An arginine on a helix of rubrerythrin, from Pseudomonadota, marks this site: its charged tip and long aliphatic stem sit beside a patch of nonpolar side chains.

Target sequence: MPTRVDLAELTLMDTLDLATLIEIEAYRRYNLFVEQIGSSTDAGAFFQAMVANEKKHADELAERRAALFGDTPPRVKLDDIFDVEAPDVGSTYRNMSEYKACQVALHAEKKAFDFYDRALRKVTQPDVKALFEELRDEEAEHVRMVEVIIAQLPPSARLDIEDEDDASMRMGY

Starting minibinder, 70 residues: MDEERLREPERRVRRIVERYLRRREGASGEERQRLFQELFDELKALEREFGLKNEPPFAYAAQVIRARRQ

Nothing here is measured in a lab: the structures and the effect of each edit are computed predictions.

That arginine, the target's R144, initially pairs with binder E47 and E55 and lies against binder F58. The binder's second helix sets F36 and F40 against the target around M145, while its first and third helices reach target Q152.

The first mutant, F40→D + R66→H, is predicted to weaken the association greatly relative to the start. Binder F40 had covered target E141 and M145, and R66, on the third helix, had touched target A151. No reliable pose emerges. Putting a carboxylate beside a glutamate is plausibly costly, but the two edits cannot be separated.

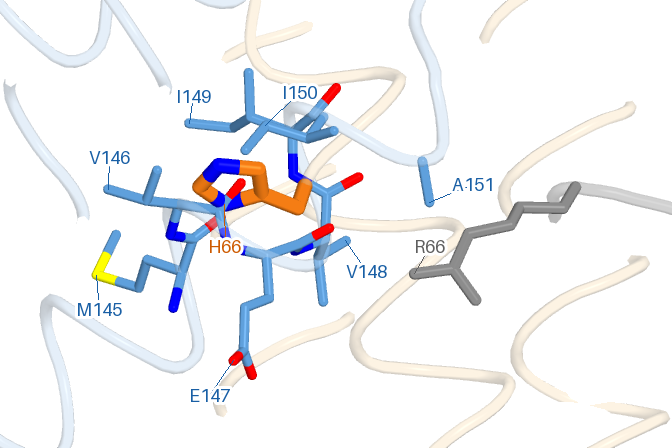
R66→H overlaid on the earlier pose near target E147 and A151, with the old side chain gray, the new one orange and target residues blue. Each close-up shows one of several predicted models, with close polar atoms joined by dashes; the text goes by what most predictions agree on, which may be fewer bonds.

With F58→Y + I65→V, modelled affinity falls far below that of the start. These third-helix residues had rested on target R144 and on A151 and Q152, respectively. The mutant cannot be placed with confidence, leaving it unclear whether the added hydroxyl or the shorter side chain is responsible.

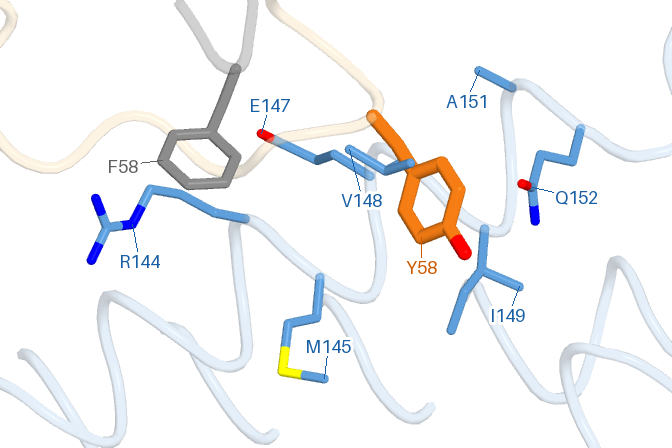
F58→Y overlaid on the earlier pose, with target R144, E147 and V148.

According to the prediction, A62→I binds better than the start. The third-helix alanine had only grazed target E147 and A151; isoleucine meets both, plus V148, probably filling a gap. Binder R66 loses its contact with A151. This becomes the best design so far.

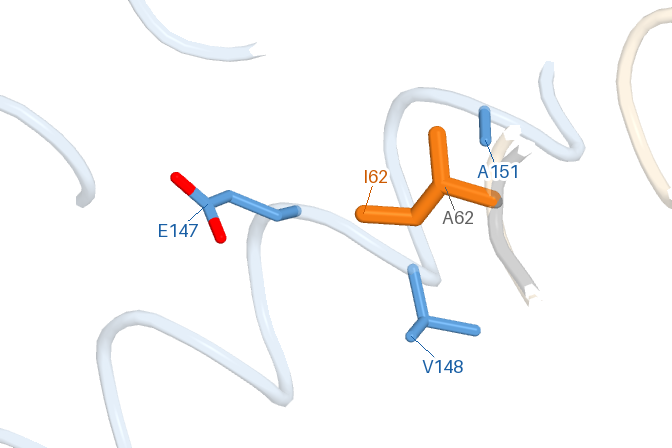
A62→I by target E147, V148 and A151, with the old binder overlaid on the new pose.

Relative to that design, E55→D + I65→G sharply weakens the computed association, and no dependable pose remains. In the binder's loop, E55 had formed a salt bridge with target R144, while I65 had leaned on target A151 and Q152. Aspartate has less reach, and glycine removes packing and can loosen a helix; either could contribute.

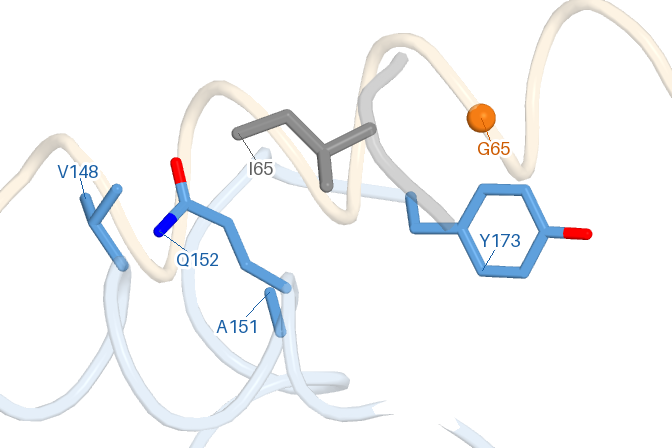
I65→G overlaid on the earlier pose, near target V148, A151 and Q152.

With F58→S, predicted affinity rises. Phenylalanine had simply lain against target R144; serine keeps contact and adds a hydrogen bond, which may suit the polar guanidinium better. The surroundings shift too: binder P56 meets R144 and F40 reaches target V148, while binder E47 loses its salt bridge and I62 leaves V148. The edit is carried forward with A62→I.

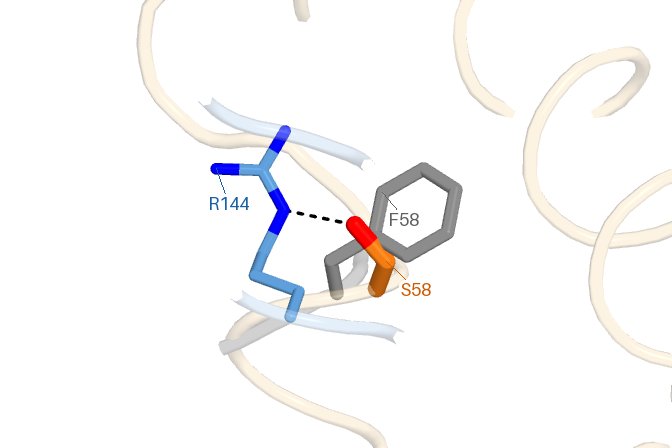
F58→S beside target R144, with the old binder overlaid on the new pose.

The F36→Y mutant is expected to bind worse than the best design so far. Tyrosine retains the ring's contacts with target M145, V148 and I149 and adds a hydrogen bond to the M145 backbone. That bond may not repay the cost of stripping water from the hydroxyl.

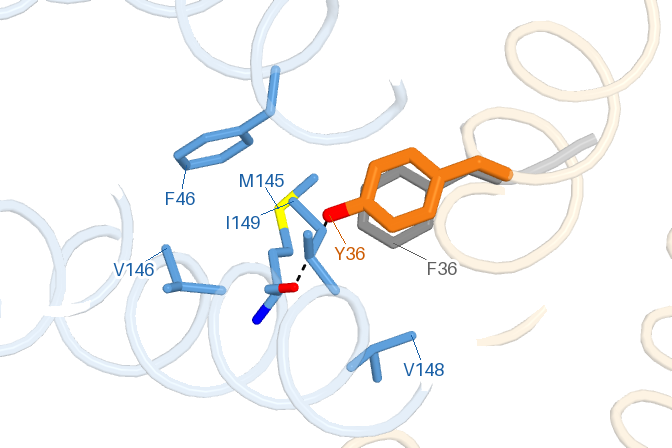
F36→Y among target F46, M145, V148 and I149.

N54→F greatly weakens the modelled association. This binder loop residue had no lasting contact with the target, and the mutant has no trustworthy pose, so contacts do not explain the loss. Asparagine may support a loop shape that phenylalanine disfavors.

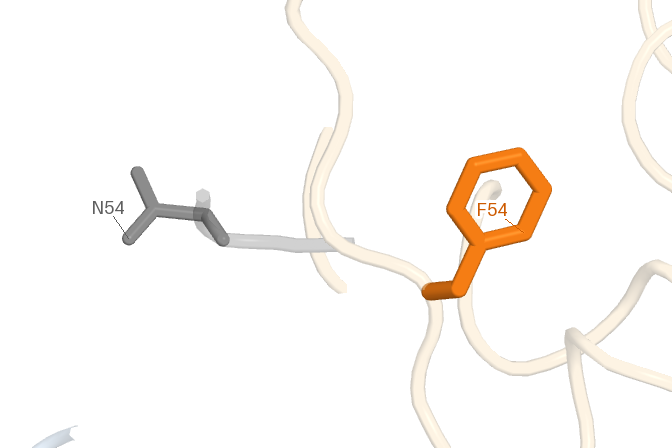
N54→F overlaid on the earlier pose, with no target residue close enough to draw.

With I62→Q, computed affinity drops steeply and the binder's placement becomes uncertain. Isoleucine had been resting against target R144 and E147. Since it outperforms both small alanine and polar glutamine, the position seems to want nonpolar bulk, even between charged neighbors.

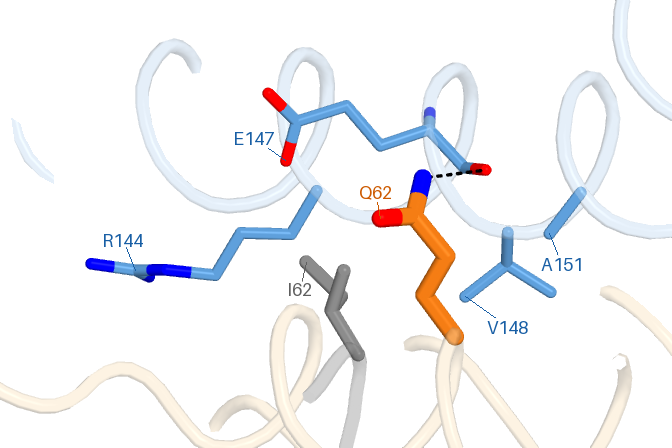
I62→Q with target R144, E147, V148 and A151.

The prediction has A59→G binding worse than the best design so far. Alanine had only brushed target R144, and glycine makes no steady contact. Elsewhere, binder I62 and I65 gain packing while R69 loses some. A less stable third helix is a possible cause.

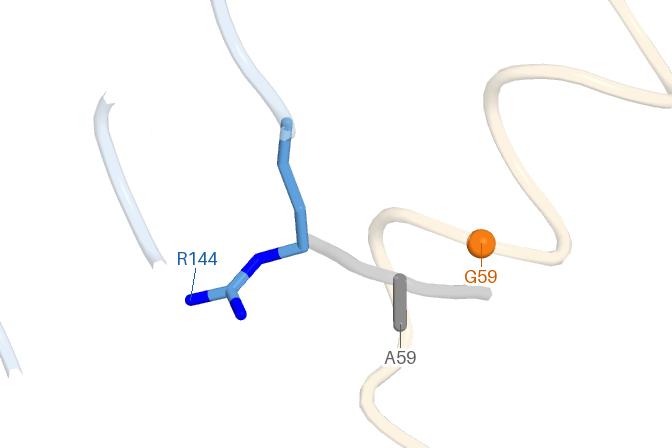
A59→G near target R144.

Q33→A + Q37→F, both on the second helix, strengthens the predicted association. Binder position 33 trades packing against target A45 for a backbone hydrogen bond to D42. Where Q37 had scarcely reached target M145, phenylalanine settles against A45, F46, A49 and M145. Covering this nonpolar patch is a plausible gain, though neither edit is tested alone. Both join the best design so far.

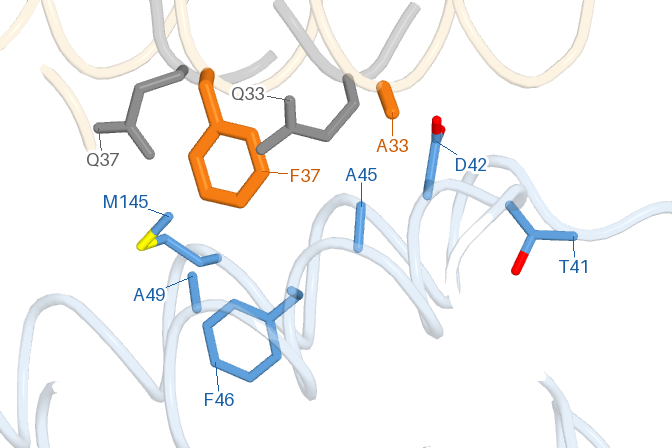
Q33→A + Q37→F with target D42, A45, F46, A49 and M145.

With R24→H on the first helix, modelled affinity decreases. Arginine had made a salt bridge with target D42 and a hydrogen bond to Q152. Histidine offers only a hydrogen bond to D42, suggesting that length and positive charge are useful here.

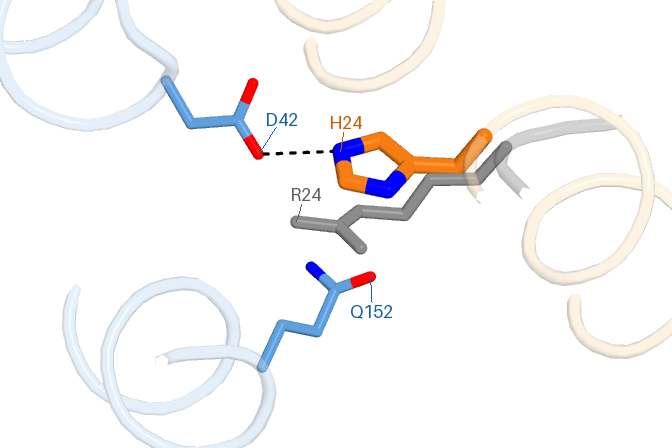
R24→H with target D42 and Q152.

F36→Y, now tried with binder F37 beside it, is predicted to bind about as well as the best design so far. Tyrosine again bonds to the backbone of target M145 and also touches F46, but binder F37 loses that same F46 contact. The hydroxyl brings no net benefit in either setting, and phenylalanine stays.

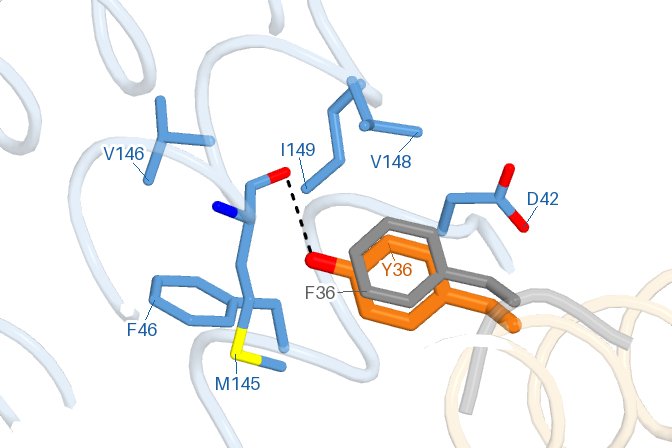
F36→Y with target D42, F46, M145, V148 and I149.

R32→L + N54→F weakens the computed association severely. On the second helix, R32 had hardly touched target D42, whereas leucine lies against D42 and A45. Binder position 54 still makes no steady contact, and binder A33 and F37 lose their holds on D42 and A45, respectively. The earlier result for N54→F makes it the likelier cause.

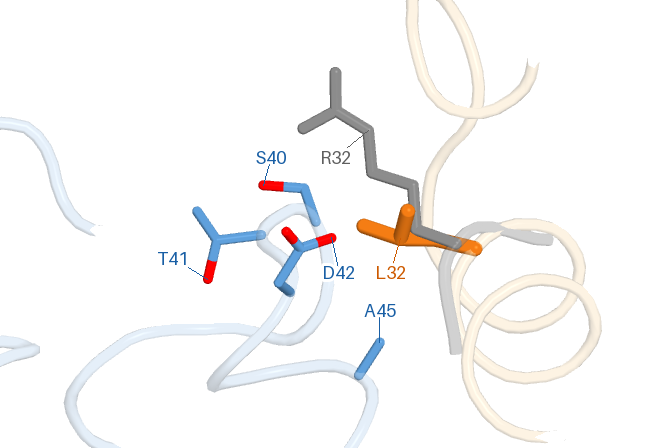
R32→L near target D42 and A45, with the old binder overlaid on the new pose.

With N54→F alone, predicted affinity again falls far below that of the best design so far. The ring finds no steady partner, yet binder A33 and F37 lose the same contacts. The loop edit thus suffices for a large loss, presumably by an indirect route.

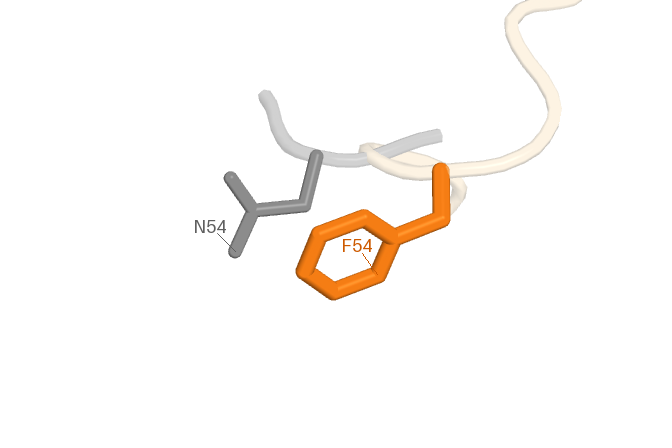
N54→F, with no target residue near enough to show.

R32→L alone is expected to bind worse than the best design so far. Leucine presses against target D42, while binder A33 loses its hydrogen bond there and K53 its salt bridge with target D137. An acidic neighbor probably suits arginine better than a nonpolar side chain.

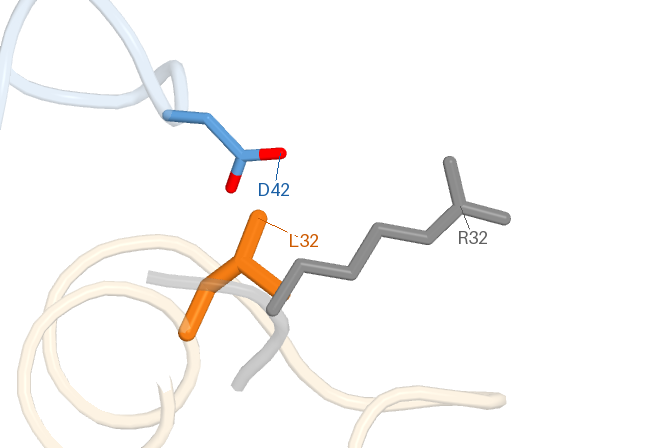
R32→L beside target D42.

K53→H + R66→Y weakens the modelled association. Binder K53, in the loop, and R66 had formed salt bridges with target D137 and E147. Histidine makes no lasting contact, and tyrosine rests on target A151 instead. Lost charge pairing is a likely reason, though each edit's share is unknown.

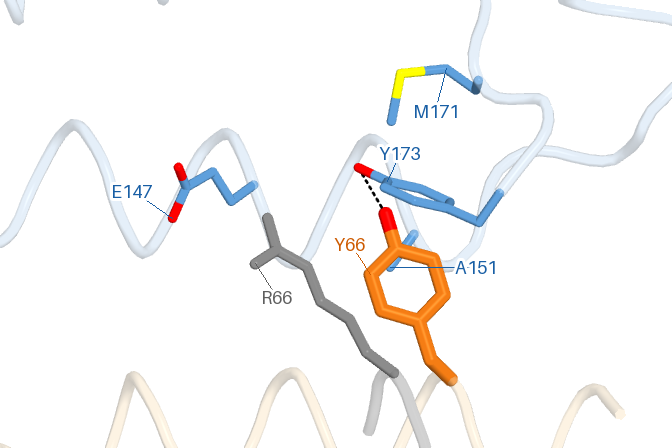
R66→Y with target E147, A151, M171 and Y173.

The best design overall carries Q33→A + Q37→F + F58→S + A62→I. It is predicted to bind far better than the start, with a confidently modelled interface.

Final sequence: MDEERLREPERRVRRIVERYLRRREGASGEERARLFFELFDELKALEREFGLKNEPPSAYAIQVIRARRQ

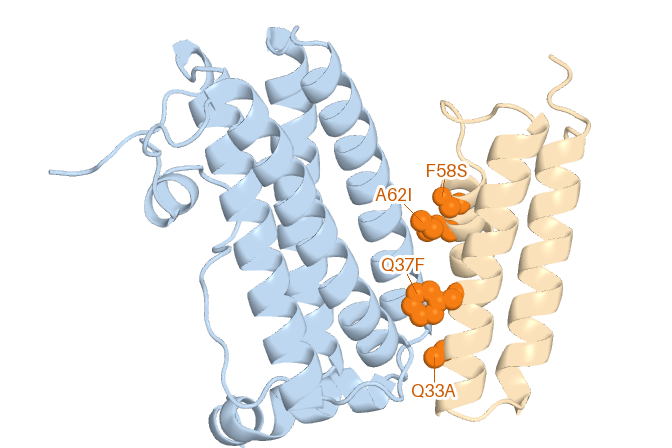
The final complex, with the target pale blue, the binder pale orange and side chains that differ from the start as orange spheres.

The predictions favor a binder with a nonpolar center: phenylalanines at 36, 37 and 40 around target M145, together spanning A45, F46, A49, V148 and I149, with alanine alongside at 33. Near target R144, they favor a small hydrogen-bonding serine at binder position 58 and isoleucine at 62, with I65 covering target V148. At the rim, they favor long, positive side chains, with binder R24, K53 and R66 facing target D42, D137 and E147.

They disfavor phenylalanine at binder position 54, glutamine at 62, glycine at 59, and histidine at 24 or leucine at 32 beside target D42. Tyrosine at 36 is neutral at best, so an extra hydrogen bond need not improve predicted binding.